# Nanobody substitutions against a Vibrio UPF0231 family protein

This site on a Vibrio UPF0231 family protein poses a mixed chemical problem. Its strands present hydrophobic side chains and backbone hydrogen-bonding groups, while the neighboring loops are rich in acidic residues. A binder has to cover the nonpolar surface without leaving buried polar groups short of partners.

Target sequence: MDFEFTKNIFLGGYKATFPMEHLLMGRLLEDELAQDRTKIEQILAIAEQAKLQSIDELIWHGIELTVVFQDYEVQVTENAVYQEIETDLGEDLSLYDGESYASCGLEDFVELITKWREFIKQ

Starting nanobody: EVQLVESGGGLVQPGGSLRLSCAASGFLVQYQYVSWVRQAPGKGLEWIGRIYDDGSTDYNPSLKSLVTISRDNSKNTLYLQMNSLRAEDTATYYCARRTLLHPYIVYWGQGTTVTVSS

Structure prediction before any mutation:
Amino acid sequence: MDFEFTKNIFLGGYKATFPMEHLLMGRLLEDELAQDRTKIEQILAIAEQAKLQSIDELIWHGIELTVVFQDYEVQVTENAVYQEIETDLGEDLSLYDGESYASCGLEDFVELITKWREFIKQ
Amino acid sequence: EVQLVESGGGLVQPGGSLRLSCAASGFLVQYQYVSWVRQAPGKGLEWIGRIYDDGSTDYNPSLKSLVTISRDNSKNTLYLQMNSLRAEDTATYYCARRTLLHPYIVYWGQGTTVTVSS
């Protein structure tokens, strides 16, 4: 998974740049986690639980994004995708072009979050 | 196996309050989105609200002032507190969990019936 971290020394912000297929990983780092160490540690704790119980889903809820852990994979999706459909399993709530999500392996995800945590300390 | 069991329904007078329980097994409620849903006799399903993994809640705007969803992680149980009940709140109340990844599955309890009547 290719990415680049940069620091905006004039505005004091941090950026995470990803290829198109992983843009939501960048939004997760910048907008949901940002410099909030409590949220960073919470998402890492869920990732550790996902190593112990891979069969069922484990969910992290952000303001605009949701992270789901299952089967040693991690998927990041916009919250709008999960609007409740009455009883119905077959009705897809697609984002406008569908499939606005990013995914990676659990180990790659933990490495990504850990690198972000170290980077923002600078 | 994922199971959800609702309890605490019964007959209540108009203006009364009632607390429903949803006991979960086969998963940990603190890592899931779990919703309360109700169905009045002869009507469709009505979403009441949802509790998220971080304990925050989201409610149907028309019910927001009447209900509170809470969770006790040590008991793996959710609660629905209902206040100022009216005859129109007569329904079977369900808790439900929906998977977020394929295949999309909704797990339902059997429901608990609330009757609001004099």

All structures and binding effects here are computed predictions, not experimental measurements. Residues are numbered sequentially along each chain, not by an antibody scheme.

At the start, the binder's CDR1 lies against a target strand, with binder Y31 pairing backbone to backbone with target I59. CDR2 sits around target H61, and CDR3 reaches target D56, E57 and V68. This design is the first running best, and each mutant is made from, and compared with, the running best of the moment.

## 1. H102P

H102P in CDR3 is predicted to be helpful and enters the running best. Histidine has no stable contact with the target, and proline only grazes target Q70. Contacts explain little here, though proline may restrict the loop to a shape that suits binding.

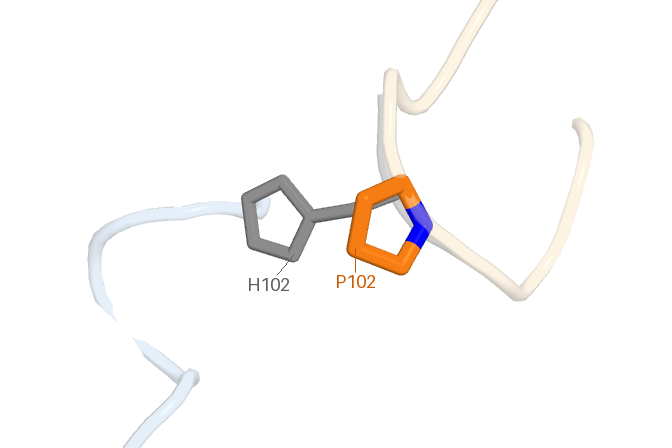
H102P, with the old side chain gray and the new one orange; target residues, blue in close-ups, are too distant to be drawn here. Throughout, dashed lines are the polar contacts of just the one model drawn; only those that persist from model to model count as bonds in the text.

## 2. L100F and L101S

Together, the CDR3 substitutions L100F and L101S come out far behind in the prediction. Both leucines make backbone hydrogen bonds to target E57, and between them they cover target I59, V68, Q75 and Y82. The mutant cannot be placed reliably on the target, and this pair alone cannot show which substitution is responsible.

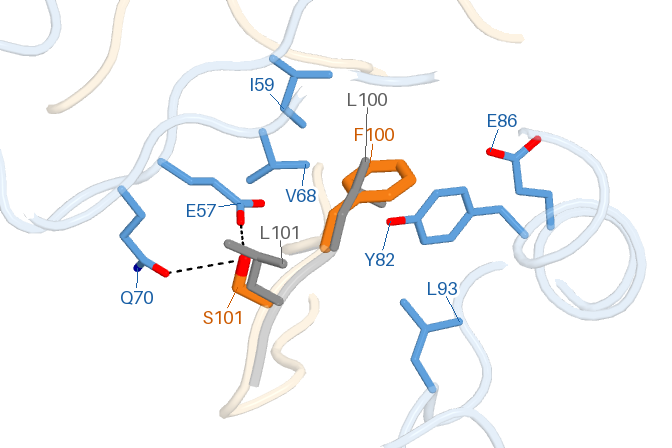
L100F and L101S near target E57, I59, V68, Q70 and Y82.

## 3. L100F

On its own, L100F is expected to hurt. Phenylalanine keeps the backbone bond to target E57 and still rests on I59 and V68, but exchanges target Y82 for T66 and T77. Binder Y33 and T99 also lose some packing, suggesting that the larger ring disturbs its neighbors. Leucine stays.

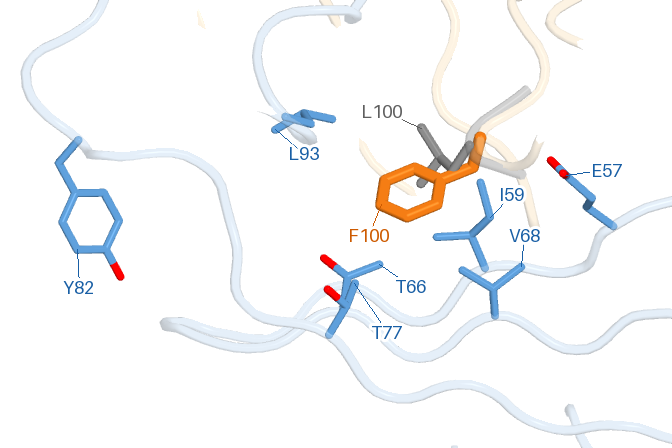
L100F among target E57, I59, T66, V68, T77 and Y82.

## 4. L101S

L101S alone is predicted to be harmful and is dropped. Serine keeps the backbone bond and adds hydrogen bonds to target E57 and Q70, while binder R97 gains a salt bridge to target E57. These polar gains apparently cannot replace leucine's packing against target E57, V68 and Q75.

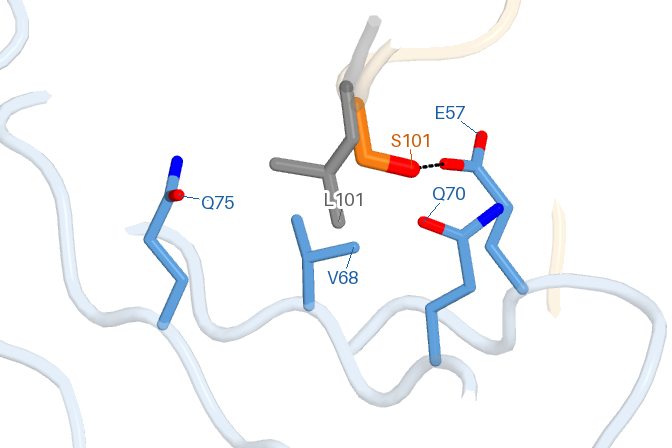
L101S beside target E57, V68, Q70 and Q75.

## 5. L100P

The L100P mutant is expected to hurt badly, and no reliable binding arrangement emerges. Proline has no backbone NH and constrains the chain, so it may disrupt the hydrogen bond to target E57. It also lacks leucine's reach toward target I59, V68 and Y82.

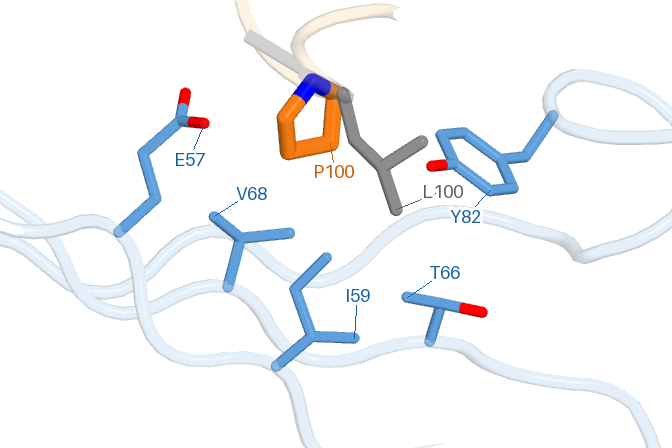
L100P with target E57, I59, T66, V68 and Y82.

## 6. D54N and L101R

D54N in CDR2 and L101R in CDR3 come out ahead in the prediction, and both join the running best. Where aspartate only brushes target H61, asparagine hydrogen-bonds to its backbone.

Arginine keeps the backbone bond to target E57 and the packing on V68. It trades leucine's other packing for a hydrogen bond to target Q70 and a salt bridge with E73. Its hydrocarbon stem and charged tip seem suited to a nonpolar patch with an acidic rim, but the gain cannot be assigned to either substitution alone.

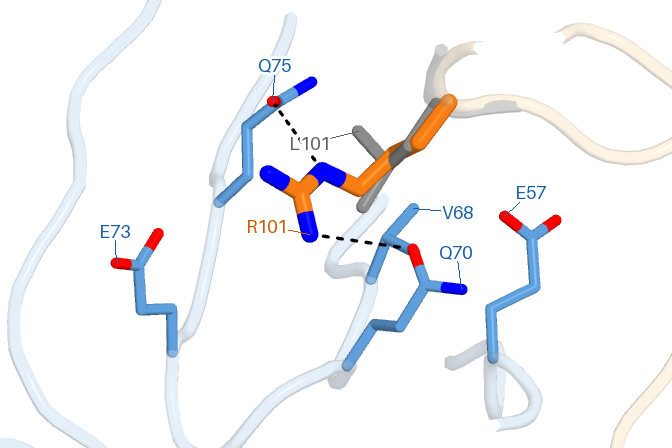
L101R with target E57, V68, Q70, E73 and Q75.

## 7. N54S

N54S is predicted to be harmful, so asparagine remains. Serine, perhaps too short, loses the hydrogen bond to the backbone of target H61. Farther away, binder R98 loses its bond to target E91, and binder Y104 its packing on target D97, so the cost may not be purely local.

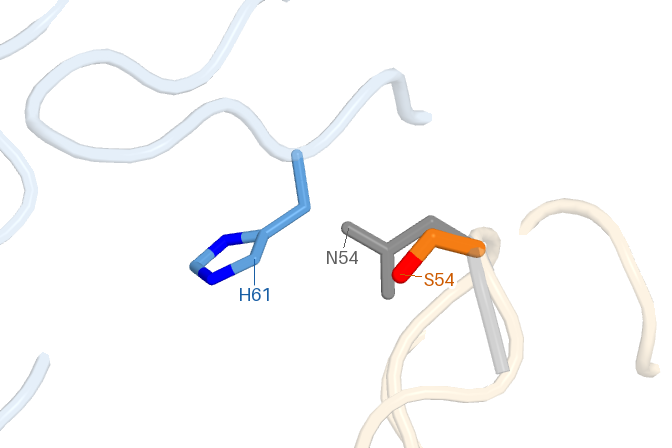
N54S beside target H61.

## 8. R97L

R97L in CDR3 falls far behind the running best in the prediction. Leucine cannot reproduce arginine's salt bridge with target D56, and the mutant has no dependable placement. The charge pair plausibly helps to anchor the loop.

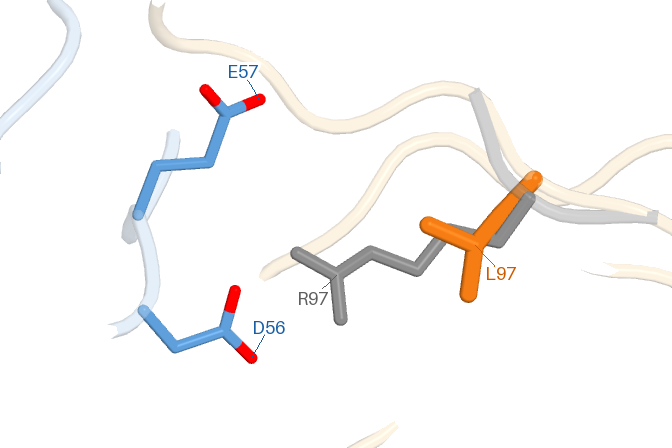
R97L laid onto the earlier design's pose, with target D56 and E57.

## 9. L100H

L100H is expected to hurt and is not kept. Histidine adds hydrogen bonding to target E57 and Y82 and still packs against I59 and Y82, but leaves target V68. Binder R98 also loses contacts with target I85 and L89. A polar ring appears to fit this largely nonpolar patch less well than leucine.

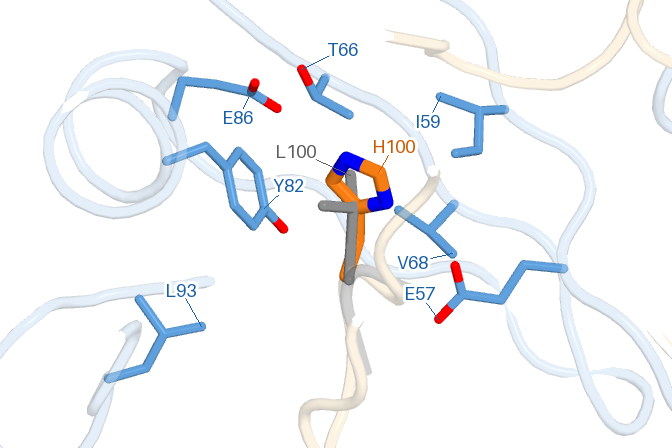
L100H among target E57, I59, T66, V68 and Y82.

## 10. F27K and Y31F

Combining F27K and Y31F in CDR1 is predicted to be very harmful. Binder F27 only skims target D56, and lysine finds no lasting partner. Binder Y31 packs against target I46, Q49 and L58 and pairs with the I59 backbone, whereas phenylalanine retains just a glancing contact with I59.

The nanobody shifts, and binder Y33 loses target I59 and H61. The missing tyrosine hydroxyl may matter, but its effect cannot be separated from that of F27K. Neither is kept.

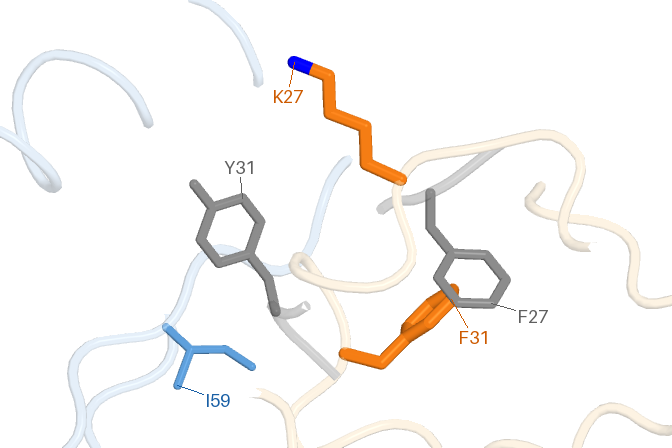
Y31F and F27K with target I59, the old binder laid onto the new pose.

## 11. R97Y

With R97Y, the mutant comes out far behind in the prediction. The salt bridge to target D56 disappears, leaving only a faint contact with target E57. Since tyrosine and leucine both fare badly, the position probably needs arginine's charge and reach more than bulk.

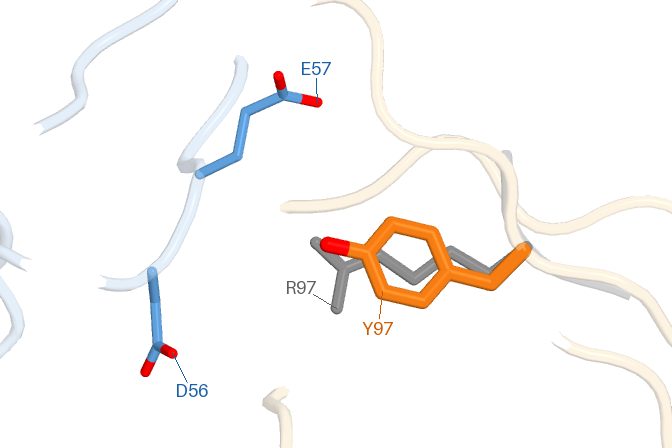
R97Y near target D56 and E57.

## 12. Y104D

Y104D in CDR3 is expected to hurt. In the running best, tyrosine lies against target L93, S94 and D97 and hydrogen-bonds to D97. Aspartate holds none of these, and binder R98 loses contacts with target L89 and L93. Both lost surface and repulsion from this acidic stretch could contribute.

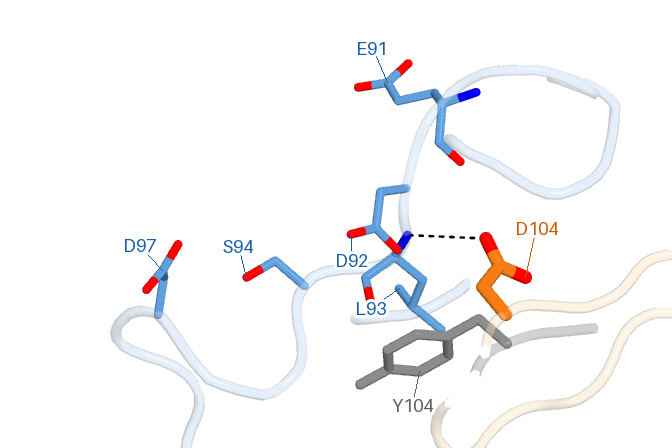
Y104D with target E91, D92, L93, S94 and D97.

## 13. Y52V

The prediction puts Y52V, in CDR2, behind the running best. Valine still packs against target H61, so the local contact does not explain the result. Binder R98 loses a bond to target L89, and binder Y104 loses contacts with target L93 and D97, hinting that the ring helps to seat the wider interface.

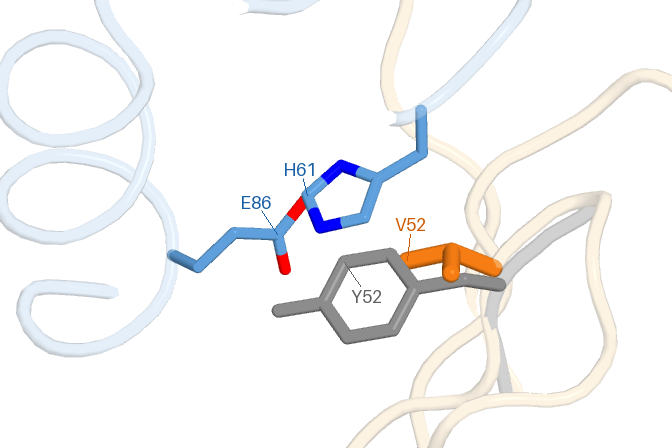
Y52V with target H61 and E86.

## 14. R50K and L100H

R50K in CDR2, paired with L100H in CDR3, is predicted to be harmful. Lysine preserves the packing and salt bridge with target E86 but loses arginine's bond to its backbone. Histidine again gives up target V68. Because L100H is unfavorable alone, the effect of R50K remains unclear, and neither is carried forward.

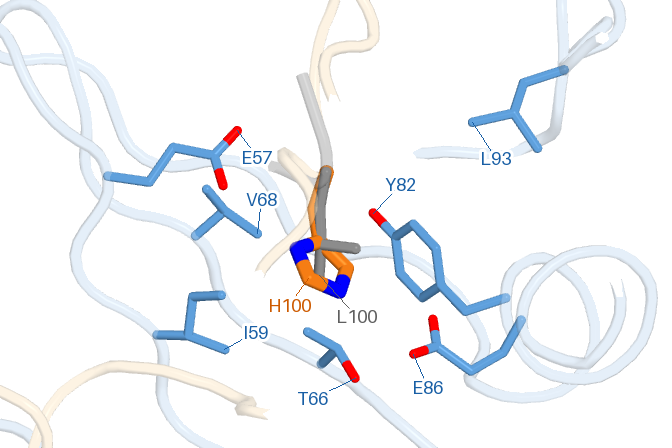
L100H with target E57, I59, V68, Y82 and E86.

## 15. Y104I

Y104I comes out behind in the prediction. Isoleucine keeps none of tyrosine's contacts with target L93, S94 and D97, and binder W47, R50 and R98 lose contacts along target I85 to T87. Hydrophobic character alone seems insufficient here.

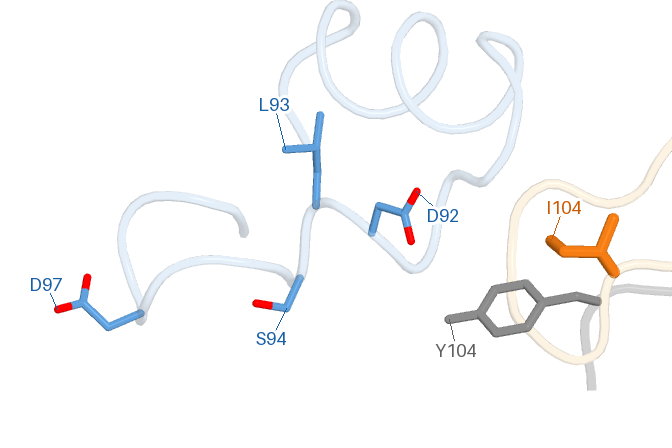
Y104I near target D92, L93, S94 and D97.

## 16. Y104K

The Y104K substitution is expected to hurt, leaving tyrosine in place. Lysine reaches target L93 but loses S94 and D97, and forms no salt bridge despite the nearby acids. With acidic, aliphatic and basic replacements all behind, the likely preference is for tyrosine's combination of a broad ring and a hydroxyl.

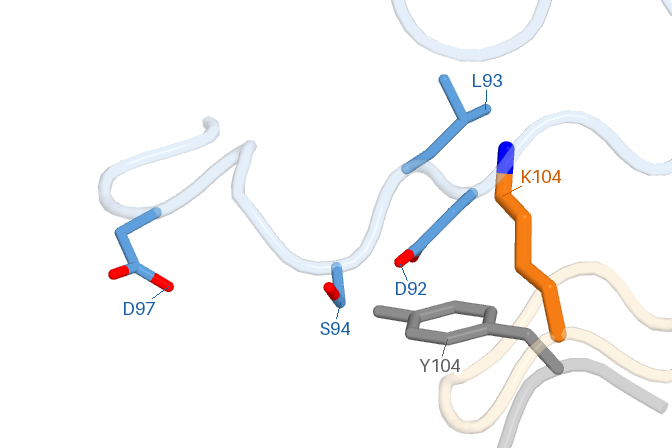
Y104K beside target D92, L93, S94 and D97.

## 17. Y33N

Y33N in CDR1 is expected to help and becomes part of the running best. Tyrosine packs against target I59, H61 and E86 and hydrogen-bonds to H61 and T66, while asparagine keeps only the I59 packing. The contacts do not account for the gain. A smaller side chain might ease crowding against the target's strands, but that is conjecture.

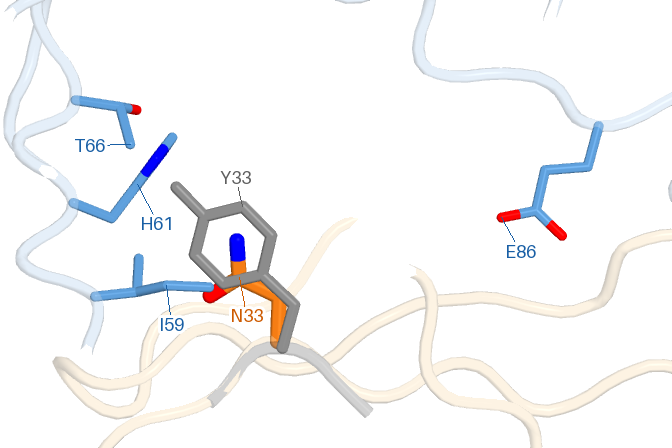
Y33N with target I59, H61, T66 and E86.

## 18. Y52K

Y52K is predicted to be strongly harmful. Lysine loses the packing on target H61 and the nanobody moves, costing binder Y31 its packing on target I46 and Q49 and its backbone pairing with I59. New contacts elsewhere with target E57 and H61 do not compensate. As with valine, removing the ring seems to unsettle distant contacts.

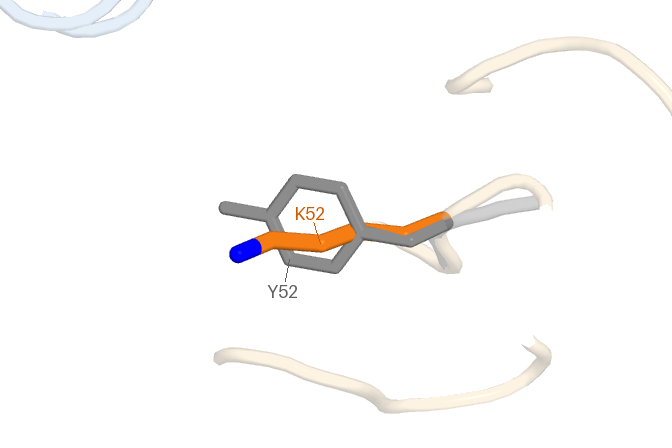
Y52K, with the old binder laid onto the new pose and no target residue near enough to draw.

## 19. S56Q

S56Q in CDR2 is predicted to be harmless, finishing about level with the running best, which keeps serine. Both side chains make only marginal contact with target H61, consistent with a peripheral position.

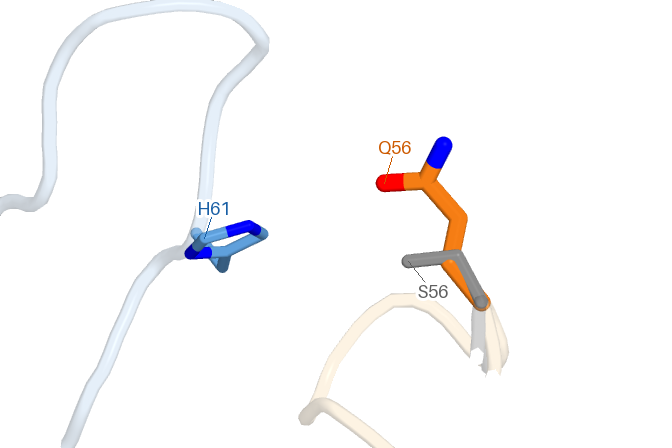
S56Q near target H61.

## The overall best design

The overall best carries Y33N, D54N, L101R and H102P. It comes out far ahead of the start in the prediction, and its interface is modelled with confidence.

Final sequence: EVQLVESGGGLVQPGGSLRLSCAASGFLVQYQNVSWVRQAPGKGLEWIGRIYDNGSTDYNPSLKSLVTISRDNSKNTLYLQMNSLRAEDTATYYCARRTLRPPYIVYWGQGTTVTVSS

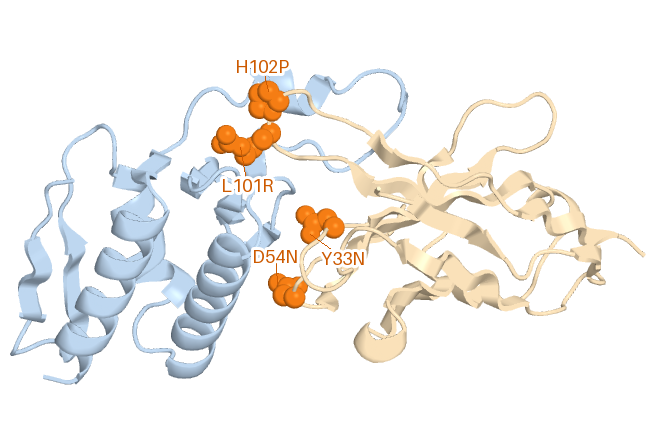
The whole final complex, with the target pale blue, the binder pale orange and side chains that differ from the start as orange spheres.

## What this target wants from a binder

The predictions favor a CDR3 that places positive charges on either side of a compact hydrophobic contact. Binder R97 pairs with target D56, and binder L100 covers target I59, V68 and Y82. Position 101 appears to need enough length to pack on target V68, with arginine also reaching target Q70, E73 and Q75. Proline is preferred to histidine at 102. Tyrosine beats every alternative tried at 104, although it is not among the final model's main contacts.

Along target E57 to H61, the favored design relies on backbone hydrogen bonds from binder Y31, Q32, D53 and N54, with an aromatic Y52 against target H61 and the smaller asparagine at binder position 33. Framework V37 and W108 add packing on target L89.

The predictions argue against uncharged replacements at binder position 97, rings or proline at 100, serine at 54 or 101, removing the tyrosine at 52 or 104, and combining F27K with Y31F. Extra hydrogen bonds at 100 and 101 are not expected to repay the loss of packing on target V68.